The target is a bacteriocin-protection protein of the YdeI/OmpD-associated family from Actinomycetes, possibly a single domain of it. The binder is a nanobody, numbered sequentially along the chain shown. A structure prediction model generates every pose and every binding outcome described here; none is measured in a laboratory.

Target sequence: MTDVSTPDVGTFAPRTTADWRDWLARNGRSEKEIWLIIHHKDSGTPSPRYHEAIEQALCFGWIDGLHRKHDADSSRLRFTPATRAARGAG
Starting nanobody sequence: QVQLQESGGGLVQAGGSLRLSCAASGSLSGLNRMDWDRQAPGKQRELVATILSSGGTYYADSVKGRFTISRDNAKNTVYLQMNSLKPEDTAVYYCNARKYRDGEPDEDYWGQGTQVTVSS

Computed backbone of the complex, before any changes:
Amino acid sequence: MTDVSTPDVGTFAPRTTADWRDWLARNGRSEKEIWLIIHHKDSGTPSPRYHEAIEQALCFGWIDGLHRKHDADSSRLRFTPATRAARGAG
Amino acid sequence: QVQLQESGGGLVQAGGSLRLSCAASGSLSGLNRMDWDRQAPGKQRELVATILSSGGTYYADSVKGRFTISRDNAKNTVYLQMNSLKPEDTAVYYCNARKYRDGEPDEDYWGQGTQVTVSS
């Protein structure tokens, strides 16, 4: 088990909501998904809050779906264009 | 833990309207998102509409301009106003609530569904 490309490939850890907005502006029309790393409030690492990240994504037609633990201090949320956010394969 | 109760489904002729309600109760702090999904016979469940705690909304292309999601925070209730209904809208409609709390696992709650049948 050494597939380090999967955890790091297709992930983005913004330090601010503006960093996330910039990613969406540059990539939102061409990319099909991104796993956003959100650090917990008490982790000491700057990060958007969950609701801030969702609000920015919606401005670009993107929405979260899957939510996973990333490590002890962070979570990963899968964002996709809203037309691809249906439950299951829909 | 969150309990969701849907209501408002029924039989309606094409062109008609229905209003679905989803009342939430229990431990509601941290609810970030409420969705309406639907599942027609033989089809996969699909997202119909979303409302965020901030008030932001999303609609599937197939329902844009006909369906409106809204929320009454005093009643902890989310609504789906469905206008200009088509036979293709026939499905079981499910309410879903998503709860995200910093440092806690994501929580996902579903209602039991309400049937909407649109006759031609």

How does the starting design sit? In its predicted pose, charge does much of the work. Binder Arg33 and Arg98 both form salt bridges with target Asp64, while binder Asp35 and Asp37 pair with target Arg87. Binder Leu52 packs against target Ile54 and Leu58, a greasy patch. Binder Tyr100 lies on target Tyr50 and His67, with binder Asp102 near target His40, Lys41 and Arg49. At the edges, binder Ser54 meets target Glu55, Tyr58 meets Ala82, and Asp106 meets His67. This design is the first baseline.

## Trial 1: Thr57Val and Tyr100Phe

Q: Thr57, in CDR2, only grazes target Leu58. Tyr100, in CDR3, packs on target Tyr50 and His67. What happens when both lose a hydroxyl?

A: The predicted effect is neutral, and the baseline stays. The model offers no confident pose for this variant, so its contacts can't be read. Perhaps neither hydroxyl matters much, but the pair alone can't settle that.

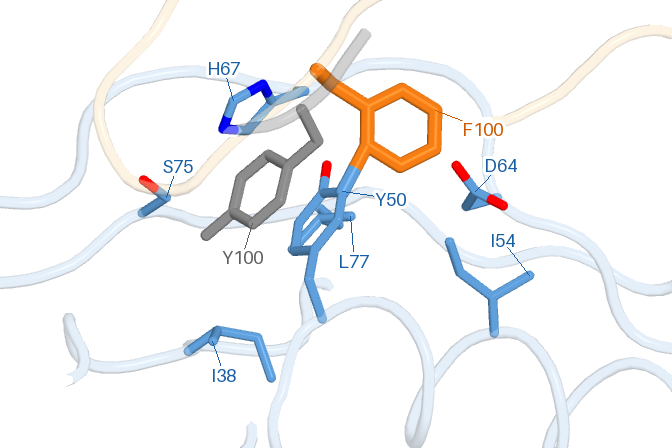
Tyr100Phe near target Tyr50, His67 and Leu77, with the old side chain gray, the new one orange and the target's residues blue. Here and below, any dashes link polar atoms that lie close in one sampled model; the description keeps to bonds found in a majority of the models.

## Trial 2: Asn32Leu

Q: Asn32, in CDR1, packs on target Tyr50. What does a greasy side chain do in its place?

A: The variant is predicted to bind far more tightly, and it becomes the baseline. Leu32 now packs on target His51. Binder Tyr100 also gains packing on target Ile54 and Asp64, plus a hydrogen bond to Asp64. The benefit may come as much from this shift in Tyr100 as from leucine itself.

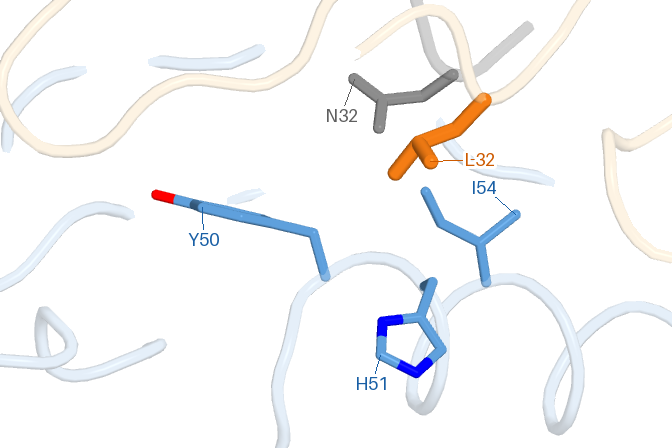
Asn32Leu beside target Tyr50, His51 and Ile54.

## Trial 3: Thr57Leu and Asp102Thr

Q: Thr57 still grazes target Leu58. Asp102, in CDR3, packs on target His40 and hydrogen-bonds to Tyr50 and to the backbone of Lys41. Can the binder trade these two threonine and aspartate side chains for leucine and threonine?

A: The predicted effect is negative, so the baseline stays. Thr102 keeps only the packing on His40, and Leu57 finds no steady partner. Binder Asn96 also loses its hydrogen bond to target Arg87. Losing a negative charge near Lys41 is a plausible cause, though the two substitutions aren't separated.

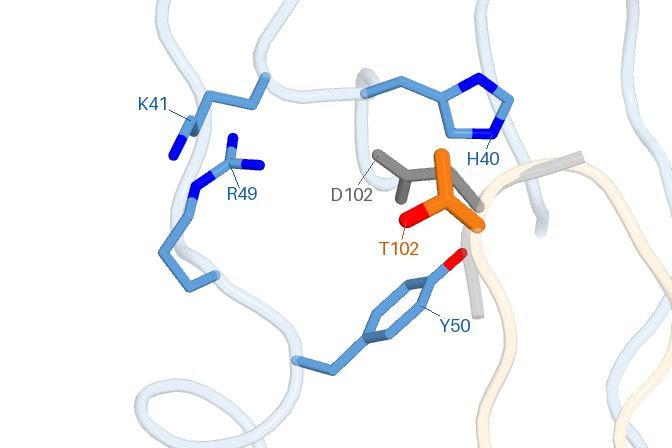
Asp102Thr near target His40, Lys41, Arg49 and Tyr50.

## Trial 4: Asn96Tyr and Glu104Gly

Q: Both residues are in CDR3. Asn96 hydrogen-bonds to target Arg87, while Glu104 lightly brushes target His67. Is it wise to give up that hydrogen bond?

A: This pair is predicted to bind more tightly, and both substitutions enter the baseline. Tyr96 merely brushes Arg87, and Gly104 touches His67 as lightly as glutamate did. The new contact comes from next door: the backbone of binder Gly103 hydrogen-bonds to target Ser75. Removing the bulk at 104 may help this loop settle, but the pair shares the credit.

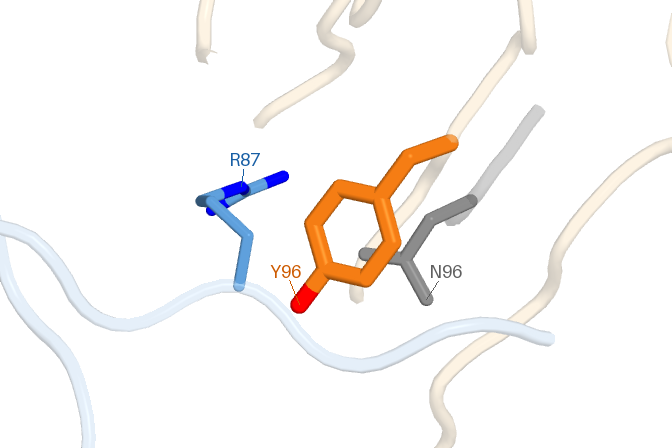
Asn96Tyr next to target Arg87.

## Trial 5: Leu32Asn and Tyr58Trp

Q: Leu32 packs on target Tyr50 and His51. Tyr58, in CDR2, packs on target Leu58 and Ala82. What if position 32 returns to asparagine while 58 takes a larger aromatic ring?

A: Again the predicted effect is positive, and both changes are carried forward. Asn32 packs on Tyr50, and Trp58 adds Thr83 to the two contacts tyrosine had. Binder Tyr100 gives up Ile54 and Asp64 but packs on His67 again. Trp58's broader surface is a likely contributor, though the gain belongs to the pair.

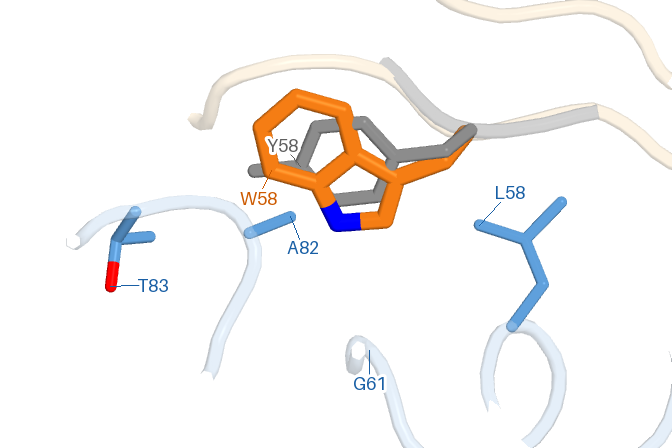
Tyr58Trp against target Leu58, Ala82 and Thr83.

## Trial 6: Arg33Leu

Q: Arg33, in CDR1, packs on target Ile63, and its side chain forms a salt bridge with Asp64 and a hydrogen bond to that residue's backbone. It also sits close to target Arg87, a like charge. Does relieving that repulsion pay?

A: No: the variant is predicted to bind far more weakly, and the baseline is unchanged. Leu33 packs on Arg87 but has no contact with Asp64. Elsewhere, binder Asp37 loses its salt bridge with Arg87. Leucine has no charge to offer Asp64, which probably outweighs any relief.

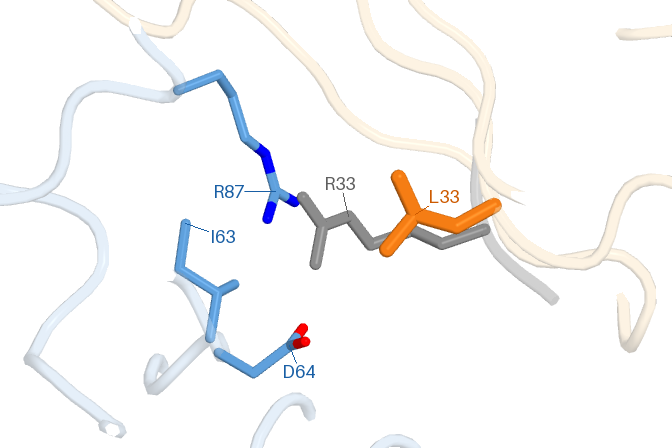
Arg33Leu near target Ile63, Asp64 and Arg87.

## Trial 7: Tyr100Leu

Q: Tyr100 now packs on target Tyr50, His67 and Leu77. Does this spot need an aromatic ring?

A: Apparently not, since the predicted effect is close to nil; the baseline keeps its tyrosine. Leu100 packs on the same three residues, although binder Gly103 loses a backbone hydrogen bond to target His40. Nonpolar bulk seems to be enough here.

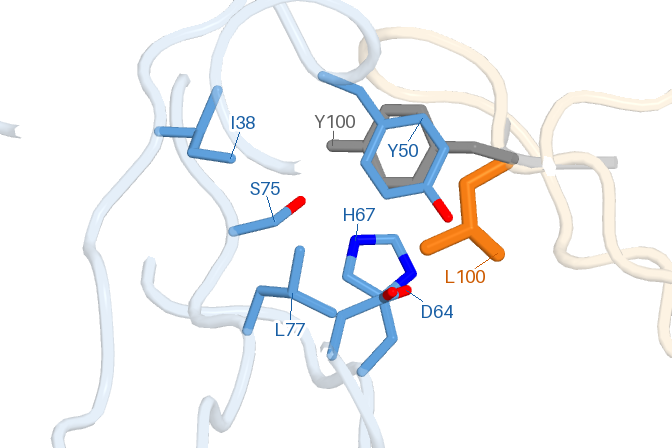
Tyr100Leu near target Tyr50, His67 and Leu77.

## Trial 8: Tyr100Thr

Q: The same tyrosine, with the same three partners, is now swapped for a small, polar side chain. Does size matter?

A: Here the prediction is weaker binding, and the baseline holds. Thr100 reaches only Tyr50. The side chain of binder Asp102 loses its hydrogen bond to the backbone of target Lys41, and Gly103 again loses His40. Threonine is probably too small to cover this patch.

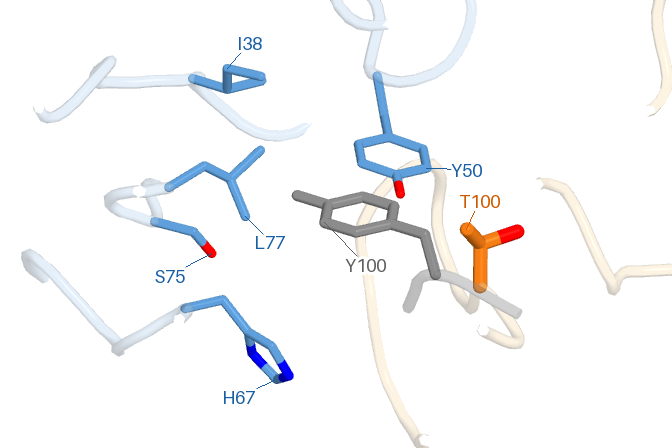
Tyr100Thr near target Tyr50, His67 and Leu77.

## Trial 9: Arg98Gln and Tyr100Phe

Q: Arg98, in CDR3, forms a salt bridge with target Asp64 and hydrogen-bonds to the backbone of Gly65. Tyr100 keeps its three packing partners. Can a polar but uncharged side chain stand in for the arginine while phenylalanine replaces the tyrosine?

A: The pair is predicted to bind far more weakly and is not kept. Gln98 does hydrogen-bond to Asp64 and Tyr50, but Phe100 packs on Tyr50 alone. The lost charge at 98 is the likelier culprit, though this pair can't prove it.

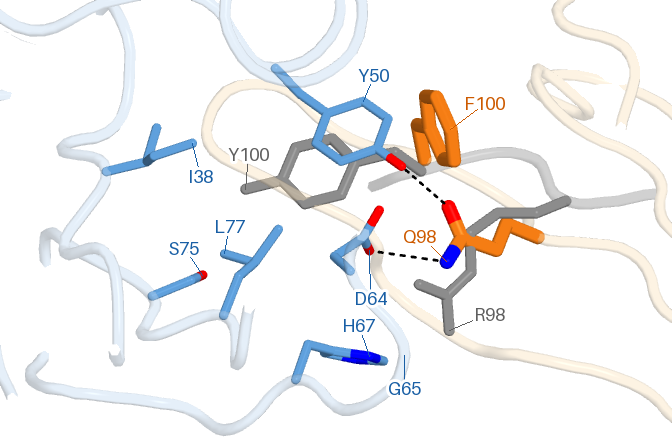
Arg98Gln and Tyr100Phe near target Tyr50, Asp64, Gly65 and His67.

## Trial 10: Arg98Gly and Tyr100Phe

Q: Suppose Arg98, with its links to target Asp64 and Gly65, loses its side chain altogether, again alongside Tyr100Phe. What remains?

A: The predicted effect is strongly negative, and the baseline stands. No confident pose emerges, so there are no new contacts to interpret. Glycine can't supply the charge that Asp64 meets in the baseline, which is a reasonable suspicion rather than a demonstrated cause.

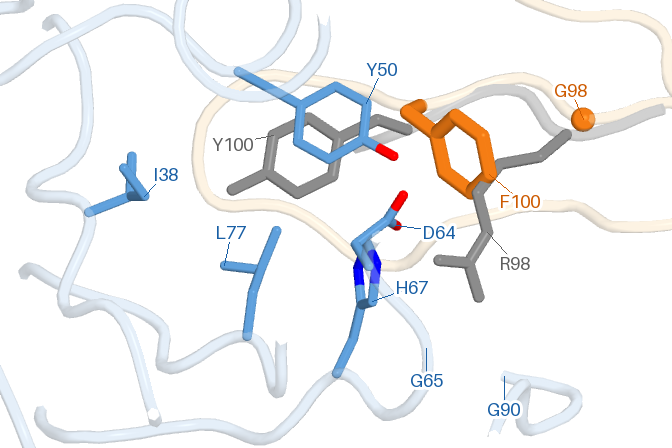
Arg98Gly and Tyr100Phe near target Tyr50, Asp64, Gly65 and His67.

## Trial 11: Thr57Val

Q: Thr57 grazes target Leu58. On its own, does a greasier side chain of similar size do more?

A: It makes no real difference to predicted binding, and the baseline is retained. Val57 grazes Leu58 just as threonine did. A side chain with so little contact probably has little influence.

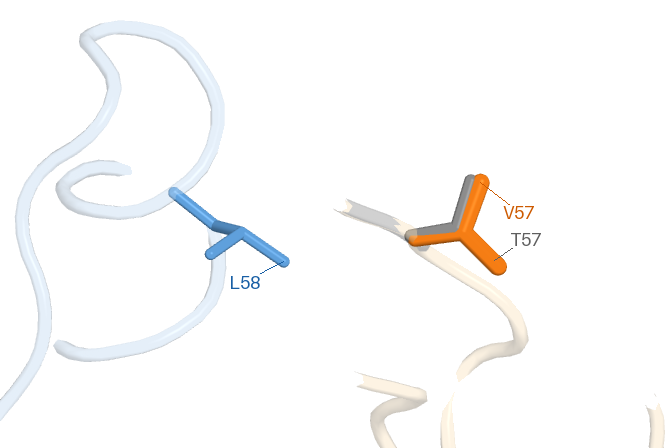
Thr57Val beside target Leu58.

## Trial 12: Ser54Arg and Thr57Ser

Q: Ser54, in CDR2, packs on target Glu55 and hydrogen-bonds to it; Thr57 grazes Leu58. Would a positive charge facing Glu55 strengthen the grip?

A: Predicted binding is about level with the baseline, which stays. Arg54 gains a salt bridge with Glu55 and both packing and a hydrogen bond with target His51, while Ser57 still grazes Leu58. The contacts don't explain why these additions bring no benefit.

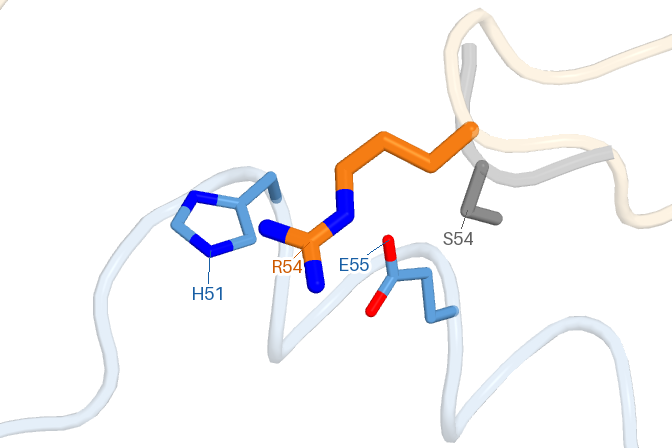
Ser54Arg near target His51 and Glu55.

## Trial 13: Gly104Tyr

Q: Gly104 barely meets target His67. Could a large aromatic side chain fill more of the surface?

A: It is predicted to bind far more weakly, so glycine remains. Tyr104 does pack on target His40 and Ser75, and Tyr100 gains a hydrogen bond to Asp64. But Tyr100 loses His67, and Asp102 loses both His40 and the backbone of Lys41. The bulk probably pushes neighboring contacts out of place.

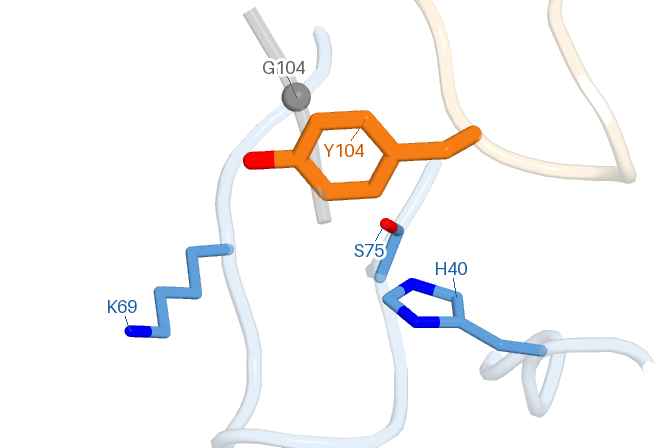
Gly104Tyr near target His40, Lys69 and Ser75, with the old binder laid onto the new pose.

## Trial 14: Ser54Gly and Asp106Ser

Q: Ser54 packs on and hydrogen-bonds to target Glu55. Asp106, at the end of CDR3, does the same with target His67. What if both side chains shrink?

A: The predicted effect is positive, and both substitutions join the baseline. Gly54 only grazes Glu55. Ser106 keeps the packing and hydrogen bond to His67 and adds a second bond from its own backbone. Serine's small, polar side chain seems to suit His67, but the two changes aren't tested apart.

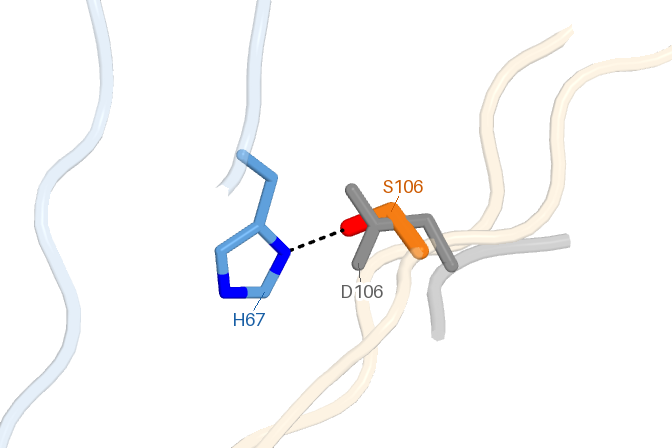
Asp106Ser beside target His67.

## Trial 15: Arg98Ser

Q: Arg98 still holds target Asp64 and the backbone of Gly65. With no other change, can a short polar side chain replace it?

A: Predicted binding becomes far weaker, and the baseline keeps arginine. Ser98 has no steady contact with the target, and binder Ser106 loses its backbone hydrogen bond to His67. With this substitution isolated, loss of the charged partner for Asp64 is the natural explanation.

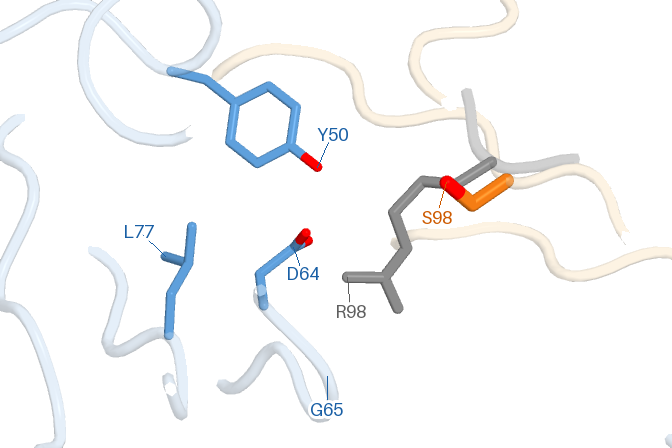
Arg98Ser near target Tyr50, Asp64 and Gly65.

## Trial 16: Arg98Asn and Ser106Thr

Q: Now asparagine takes the place of Arg98 and its Asp64 and Gly65 contacts, while threonine replaces Ser106, which packs on His67 and bonds to it through both side chain and backbone. Is this a gentler exchange?

A: The pair is still predicted to bind more weakly, and it is set aside. Asn98 hydrogen-bonds to target Tyr50 instead of Asp64. Thr106 keeps the packing and one hydrogen bond but loses the backbone one. The missing charge at 98 is again a likely factor.

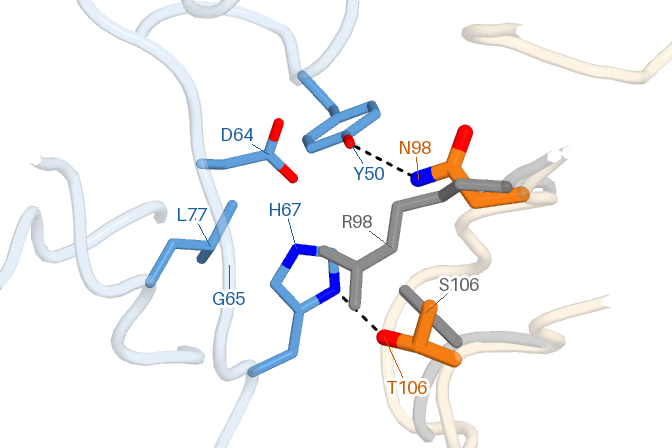
Arg98Asn and Ser106Thr near target Tyr50, Asp64, Gly65 and His67.

## Trial 17: Leu52Lys and Gly56Arg

Q: Leu52, in CDR2, packs on target Ile54, Glu55 and Leu58, and Gly56 grazes Leu58. With Glu55 nearby, are two positive charges welcome?

A: The prediction is far weaker binding, and the baseline stays. There is no confident pose to show where the new side chains go. A charge set against Ile54 and Leu58 is probably costly, though either substitution could be responsible.

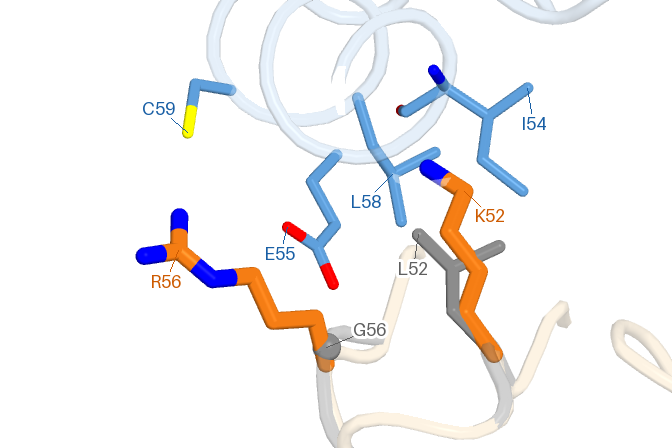
Leu52Lys and Gly56Arg near target Ile54, Glu55 and Leu58, with the variant laid onto the earlier design's pose.

## Trial 18: Arg33Val and Tyr96His

Q: Arg33 holds target Asp64 and packs on Ile63, while Tyr96 grazes Arg87. What do a small greasy side chain and a smaller ring do here?

A: The predicted effect is strongly negative, and neither is adopted. Val33 packs on Ile54 and leaves Asp64, while His96 grazes Arg87 much as tyrosine did. Losing the charge at 33 is the likelier cause, in keeping with Arg33Leu.

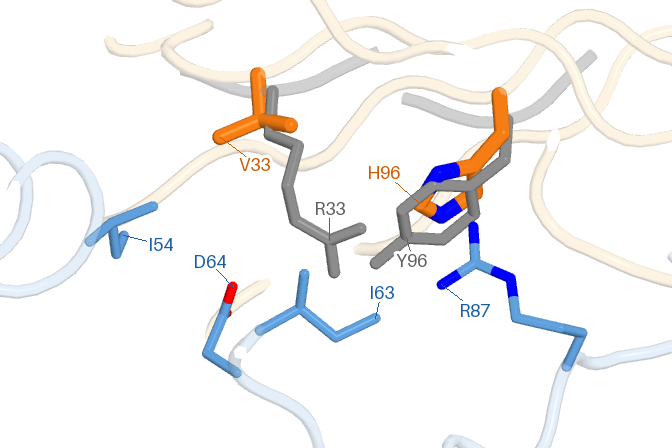
Arg33Val and Tyr96His near target Ile54, Ile63, Asp64 and Arg87.

## What this target wants

The best design is the baseline set in trial 14, predicted to bind far more tightly than the start. It differs by Ser54Gly, Tyr58Trp, Asn96Tyr, Glu104Gly and Asp106Ser.

Final nanobody sequence: QVQLQESGGGLVQAGGSLRLSCAASGSLSGLNRMDWDRQAPGKQRELVATILSGGGTWYADSVKGRFTISRDNAKNTVYLQMNSLKPEDTAVYYCYARKYRDGGPSEDYWGQGTQVTVSS

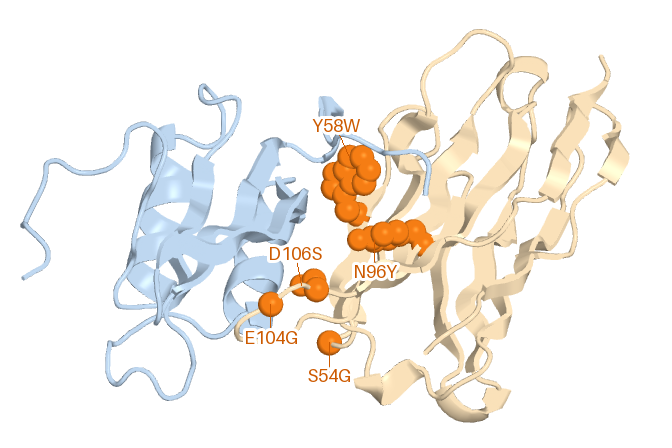
The whole final complex, with the target pale blue, the binder pale orange, and the side chains that differ from the start shown as orange spheres.

So what do the predictions favor? First, positive charge facing target Asp64. Arginine at binder positions 33 and 98 carries this contact, and every replacement tried at either is predicted to weaken binding. Binder Asp35 and Asp37 offer the matching negative charge to target Arg87, but no substitution tests them.

Second, nonpolar surface over the greasy patches. Leu52 suits target Ile54 and Leu58, and charge there looks risky, though lysine was tried only alongside Gly56Arg. Position 58 seems to favor tryptophan, again from a paired trial. Position 100 needs bulk more than a ring: leucine matches tyrosine, while threonine falls short.

Third, a compact CDR3 tip. Glycine at 104 is favored over tyrosine. Serine at 106 looks good against target His67, and Asp102 seems worth keeping near Lys41, but both hints come from pairs.

Some positions remain open or forgiving. Valine at 57 changes little, and arginine at 54 adds contacts without predicted benefit. At 32, leucine helps in one baseline, yet the return to asparagine belongs to a later improvement, so neither is a rule. The broad advice is to keep the charges paired and the greasy patch covered, and to avoid bulk where the loop has no room.